A tryptophan on a helix is the most distinctive residue of this site on the target, a bacterial Pleckstrin homology domain-containing protein from Micrococcales. Beside it lie a methionine and a stretch of strand with backbone groups available for hydrogen bonding. The binder is a nanobody (VHH) of 123 residues. All structures and effects described here come from computation, not from experiment.

Target sequence: MTQVSYGPEGVDIRFPGWEATMAGRGFLRVPISALLSARVEPGWTSEILGMRSGLVVSGYRKLGTFTHPSGVRRLVSMKRGVPLLRLSTVRGETGFDEILLSTDDAHRIAQAIHRSAAR

Starting nanobody: QVQLVESGGGLAQAGGSLRLSCAASGRTSSIFMMAWFRQPPGKEREFVAAGIVSTGTTYYADSVKGRFTISRDNAKNTVYLQMNSLKPEDTAVYYCAAMVRLSPGSRAYEAYWGQGTQVTVSS

Here is the predicted structure of the unmutated complex.
Amino acid sequence: MTQVSYGPEGVDIRFPGWEATMAGRGFLRVPISALLSARVEPGWTSEILGMRSGLVVSGYRKLGTFTHPSGVRRLVSMKRGVPLLRLSTVRGETGFDEILLSTDDAHRIAQAIHRSAAR
Amino acid sequence: QVQLVESGGGLAQAGGSLRLSCAASGRTSSIFMMAWFRQPPGKEREFVAAGIVSTGTTYYADSVKGRFTISRDNAKNTVYLQMNSLKPEDTAVYYCAAMVRLSPGSRAYEAYWGQGTQVTVSS
Repeated sequence: MTQVSYGPEGVDIRFPGWEATMAGRGFLRVPISALLSARVEPGWTSEILGMRSGLVVSGYRKLGTFTHPSGVRRLVSMKRGVPLLRLSTVRGETGFDEILLSTDDAHRIAQAIHRSAAR
Repeated sequence: QVQLVESGGGLAQAGGSLRLSCAASGRTSSIFMMAWFRQPPGKEREFVAAGIVSTGTTYYADSVKGRFTISRDNAKNTVYLQMNSLKPEDTAVYYCAAMVRLSPGSRAYEAYWGQGTQVTVSS
């Protein structure tokens, strides 16, 4: 399962084992300076995310990079039934406009990001 | 497009062994990766093991590493899961999966699933 953590250097995202093959990377750090916003969505989104490089299991899992015709580029690790952390990021620093991550820690991480931004 | 049939499930005692098989048919030349997932009673389906067809590179969940081995017979389009040192927590329905390229040279994949085979490990 994709591992997500938040700390002083930003959001760390690790893709273990076979997930890295589908995601096209084993690790990504979103530095604090590149982290524009965070919000939590319940479970699954049916939003058209774009053309994929990676895996889709219909109605259950999306894992990879998605490039929408509008130009929006997303890194996605989404699993039905797990809260979805949606990050907006600086494209030039992360390579993505949005990063969508299913994690049981979604609410805790979003709250931590908001507390840091309030300072 | 791709059909998968699992076999080899059954009853085992803790510490015992079982070998699962998954035969693939249909458009098997488009298969990029063969994998095993499992669904324990009352839990969500979870990853067990996978192998990339062309390179033989393998991946294992931490909970099975050192106990389970995935292998493949290329001539038969069959993937195996050797399960040693079985534990009661290995009790689950085991699903074979194939991650299939949508088109030649594409990095877009779709998963196909077998119907599953039950593994029950008693203490």

Numbering is sequential along each chain and follows no antibody scheme. At the start, the target's W18 is surrounded by nanobody residues M33, F37, F47, Y59 and M99, while CDR3 runs along target residues R52 to V57. Each design is compared with the parent sequence, meaning the best one up to that point.

## Design 1: A50->V

The edit A50->V in CDR2 ranks worse than the parent sequence. The alanine only grazes the target's W18, and with valine the complex can no longer be modelled reliably. Valine adds two methyl groups close to the backbone, which may crowd the space that the tryptophan occupies.

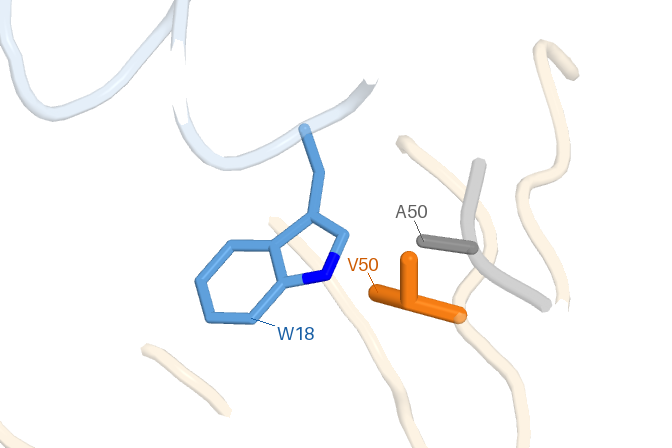
A50->V near target W18, with the old side chain in gray, the new one in orange and target residues in blue. Only one of the repeated predictions is pictured each time, with dashes for its possible hydrogen bonds; the text follows the consensus of the predictions, so the two can differ.

## Design 2: A111->P

With A111->P in CDR3, computed binding goes down sharply. The alanine rests against the target's V57, whereas the proline variant has no dependable placement. Proline is also small and nonpolar, but it restricts the backbone and lacks an amide hydrogen, so it may distort the segment that follows the target strand.

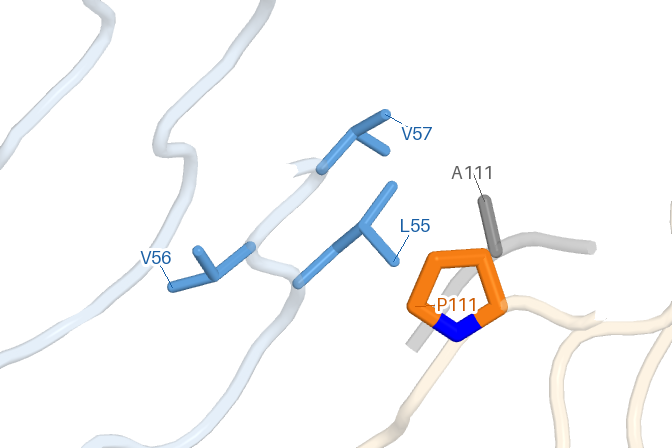
A111->P beside target L55, V56 and V57.

## Design 3: Y109->H

Y109->H, also in CDR3, comes out far behind in the prediction. The tyrosine lies against target M22, G54 and L55, while its backbone hydrogen-bonds to R52 and to the backbones of G54 and V56. Histidine yields no convincing complex. It could in principle make the same backbone bonds, so its smaller, more polar ring is probably a poor partner for the methionine and leucine.

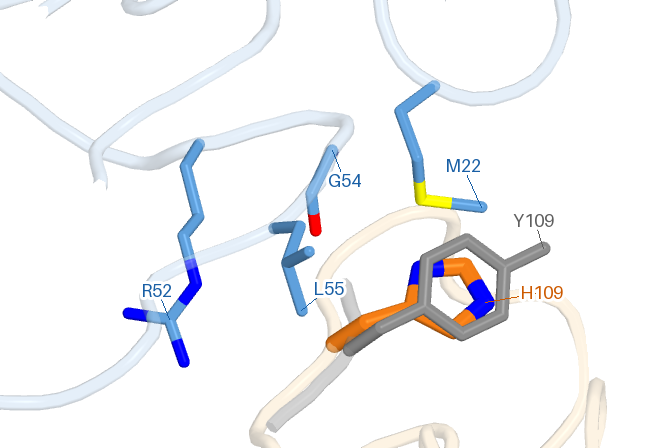
Y109->H with target M22, R52, G54 and L55.

## Design 4: M99->V

The CDR3 edit M99->V is predicted to boost binding greatly. Methionine reaches target W18, M22 and L55, but valine only brushes the last two. Meanwhile, the nanobody's R107 gains a hydrogen bond to the backbone of target M22.

One reading is that the shorter side chain lets CDR3 settle more favorably against the helix. A residue can give up contacts of its own and still improve the modelled interface as a whole. V99 becomes part of the parent sequence.

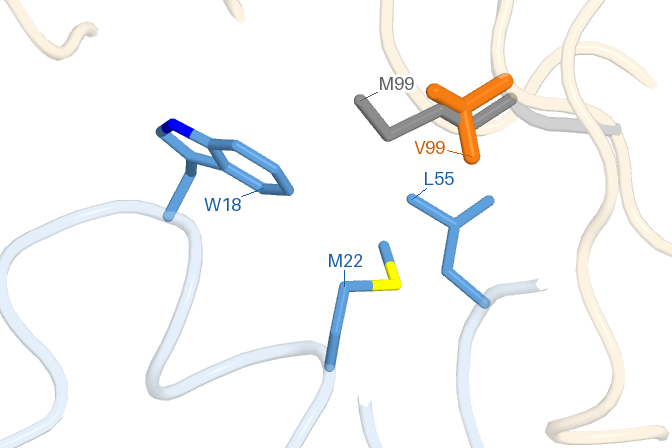
M99->V near target W18, M22 and L55.

## Design 5: Y59->P

Y59->P in CDR2 is expected to reduce affinity severely. The tyrosine covers target G17 and W18, and with proline the prediction finds no trustworthy arrangement. Losing the ring would uncover one side of the tryptophan, and proline may also disturb the nanobody's own strand. This edit cannot distinguish the two effects.

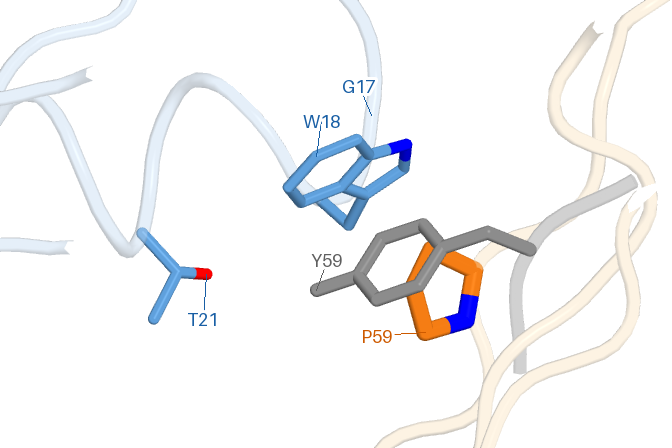
Y59->P with target G17, W18 and T21.

## Design 6: A108->Q and Y109->F

Together, the CDR3 edits A108->Q and Y109->F rank better than the parent sequence. Glutamine leans on target R52, as alanine did. Phenylalanine keeps the tyrosine's contacts with M22, G54 and L55 and all its backbone hydrogen bonds. Elsewhere, nanobody F37 now sits against target W18, and V99 against M22.

The tyrosine hydroxyl thus appears dispensable, as one would expect in nonpolar surroundings, and glutamine may offer more surface to the long arginine side chain. Neither edit is tested alone, so the gain belongs to the pair. Both are carried forward.

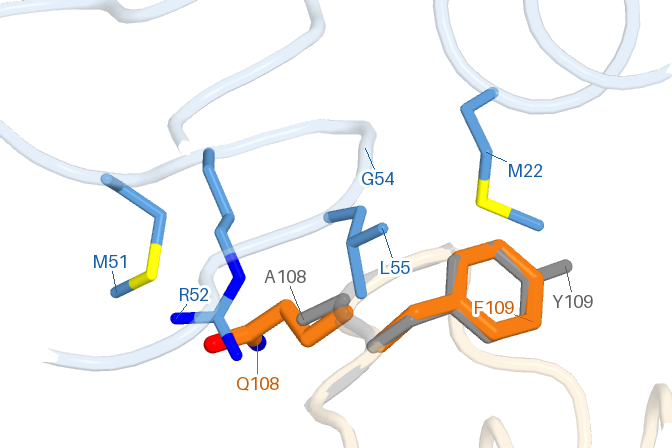
A108->Q and Y109->F with target M22, M51, R52, G54 and L55.

## Design 7: R107->S and A111->R

Computed binding drops steeply when R107->S and A111->R are combined in CDR3. In the parent sequence, R107 links the target's helix and strand. It hydrogen-bonds to the backbone of T21 and M22, both touches and hydrogen-bonds to S53, and pairs its own backbone with that of G54.

The variant has no reliable binding mode. Serine is probably too short to span these partners, and arginine at 111 brings bulk and charge next to the target's nonpolar V57. Either change could be responsible.

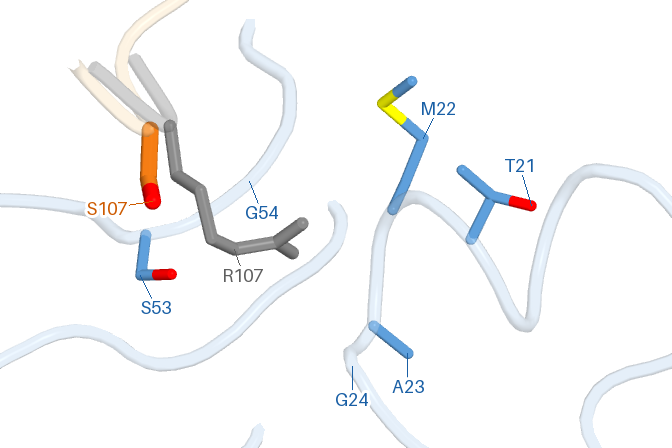
R107->S, with the variant laid onto the earlier design's pose, near target T21, M22, S53 and G54.

## Design 8: R107->Y

On its own, R107->Y ranks far worse. Tyrosine retains the contact with target S53 and the backbone pairing with G54, but the hydrogen bonds to T21, M22 and S53 disappear. Nanobody V99 also loses its hold on target M22.

A large side chain is evidently not enough here. Arginine's flexible chain ends in several hydrogen-bond donors, well suited to the backbone carbonyls near the end of a helix, and a rigid ring with one hydroxyl seems unable to stand in for it.

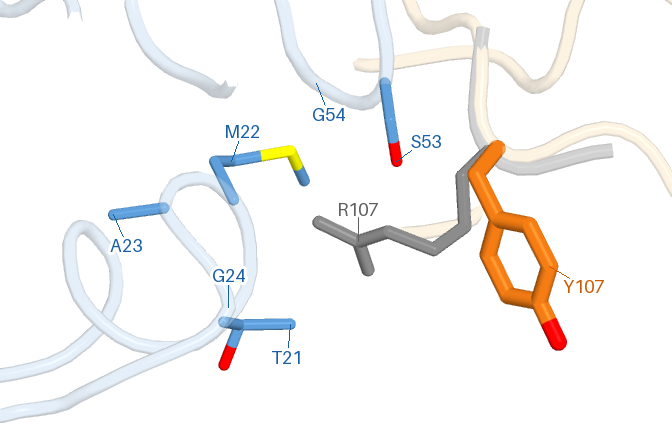
R107->Y with target T21, M22, A23, G24, S53 and G54.

## Design 9: R107->Y and F109->Y

Pairing R107->Y with F109->Y leaves the design far behind the parent sequence in the prediction. The arginine's bonds to the helix and the phenylalanine's contacts along the strand give way to an uncertain complex. Tyrosine at 109 was accommodated in earlier designs, while R107->Y is costly alone, so the missing arginine is the likelier cause. Restoring the hydroxyl at 109 does not rescue it.

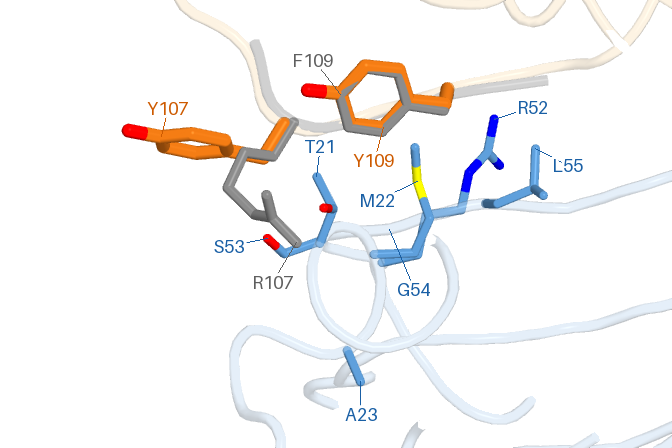
R107->Y and F109->Y with target T21, M22, R52, S53, G54 and L55.

## Design 10: Q108->N

Q108->N is predicted to diminish binding considerably. Glutamine lies against target R52, but asparagine, one methylene shorter, makes only glancing contact with R52 and G54. Length alone cannot be the reason, since the still smaller alanine also touched R52. A polar amide held close to the backbone may fit poorly or alter the loop's shape, though the contacts do not fully explain so large a loss.

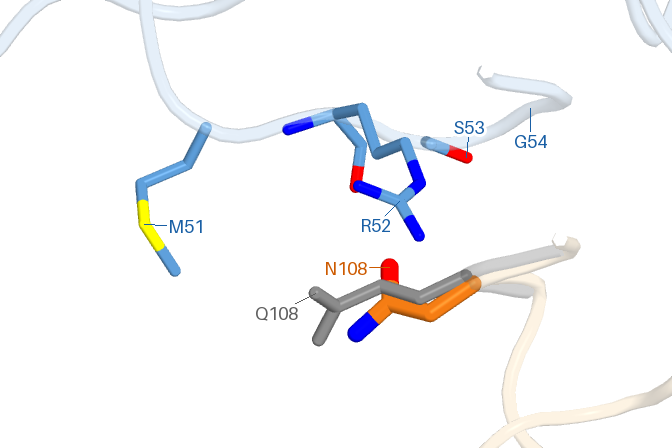
Q108->N beside target M51, R52, S53 and G54.

## Design 11: M33->Y

Changing CDR1 with M33->Y sends computed binding far down. The methionine nestles against target W18, and the tyrosine variant cannot be placed with confidence. Methionine can bend around an indole ring, whereas tyrosine is wider and stiffer and may not fit among the aromatic residues already gathered there.

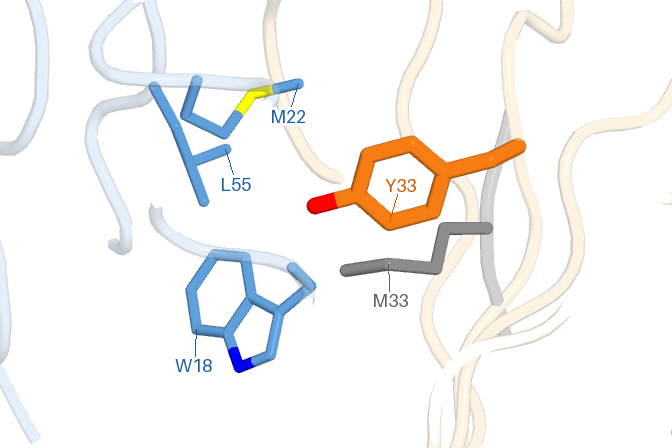
M33->Y near target W18, M22 and L55.

## Design 12: E110->L and A111->R

The CDR3 edits E110->L and A111->R are expected to reduce affinity greatly. In the parent sequence, E110 skims target R52, L55 and V56, and A111 meets V57. After the edits, no credible complex emerges.

Removing a negative charge and adding a positive one near the target's R52 could be unfavorable, as could crowding V57. Both designs containing A111->R rank far worse, but each carries another edit, so its individual effect remains open.

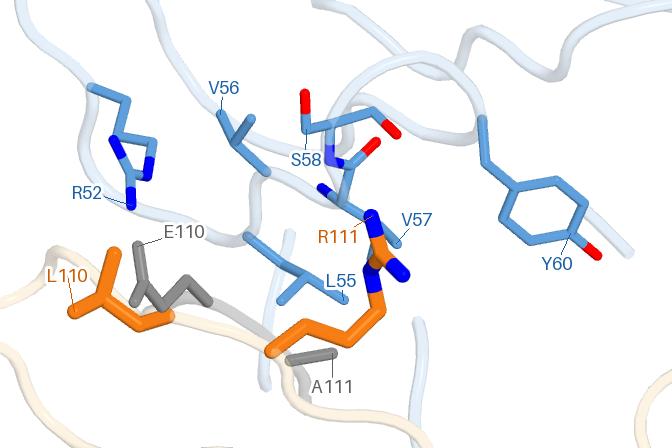
E110->L and A111->R, with the variant laid onto the earlier design's pose, near target R52, L55, V56, V57 and Y60.

## Design 13: F109->R

F109->R ranks far below the parent sequence. The phenylalanine fits against target M22, G54 and L55, and arginine leaves the complex poorly defined. The edit would put a charge on a nonpolar patch, close to the target's own positive R52. Taken with the histidine result, this suggests that the position needs a largely hydrophobic six-membered ring.

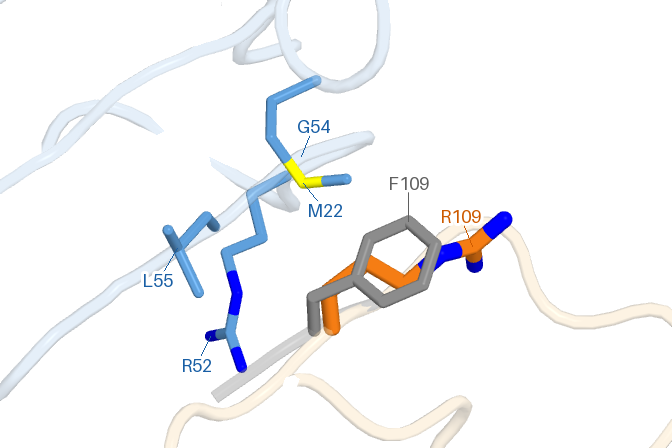
F109->R with target M22, R52, G54 and L55.

## Design 14: L102->S

L102->S in CDR3 comes out behind in the prediction. Leucine has only a marginal contact with target R52, and serine has no consistent contact at all. So little is lost directly that the contacts hardly explain the result. Leucine may also help to support the shape of the loop.

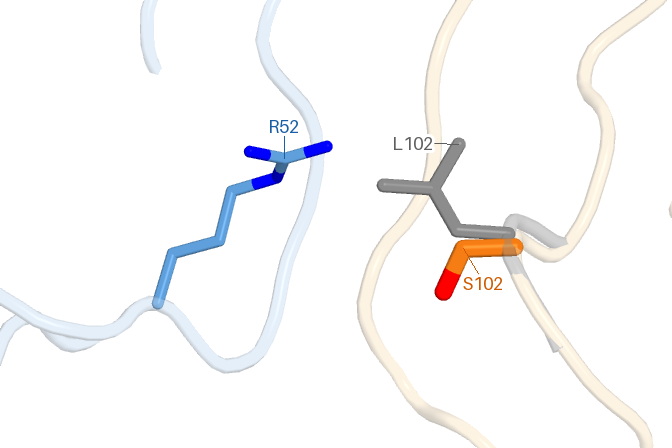
L102->S near target R52.

## Design 15: R107->N

With R107->N, predicted binding falls a long way. Like tyrosine, asparagine keeps the contact with target S53 and the backbone pairing with G54, yet loses the hydrogen bonds to T21, M22 and S53. The contact between nanobody V99 and target M22 goes too. Asparagine can donate hydrogen bonds, but it apparently lacks the reach, and perhaps the charge, that this position calls for.

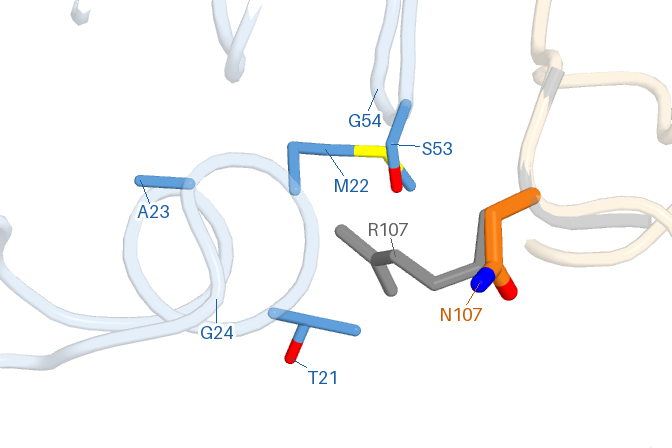
R107->N with target T21, M22, A23, G24, S53 and G54.

## What the predictions favor

The best sequence overall is design 6, which carries M99->V, A108->Q and Y109->F. It ranks far better than the start, although its modelled interface is only moderately confident.

Final nanobody: QVQLVESGGGLAQAGGSLRLSCAASGRTSSIFMMAWFRQPPGKEREFVAAGIVSTGTTYYADSVKGRFTISRDNAKNTVYLQMNSLKPEDTAVYYCAAVVRLSPGSRQFEAYWGQGTQVTVSS

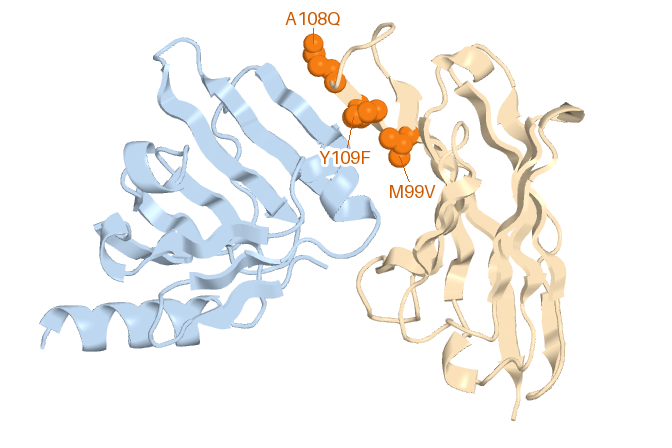
The whole final complex, with the target in pale blue, the nanobody in pale orange and side chains that differ from the start as orange spheres.

At the target's helix, the predictions favor a close nonpolar enclosure of W18, built from the nanobody's flexible M33 and aromatic F37, F47 and Y59, with a small alanine at 50. Nanobody F32 covers target T21 and M22, and a compact valine at 99 is preferred to methionine.

Along the target's strand, they favor a CDR3 that pairs its backbone with G54 and V56. It needs arginine at 107 to reach the helix backbone, and does best with glutamine at 108 against R52 and phenylalanine at 109 against M22 and L55. Nanobody A111 and W113 meet target V57, while W113 and R45 extend the interface to Y60. Leucine is preferred to serine at 102.

The changes to avoid, according to these predictions, are extra bulk at 33 or 50, proline at 59 or 111, histidine or arginine at 109, asparagine at 108 and the loss of R107. Arginine at 111 is also suspect, though it is seen only alongside other edits.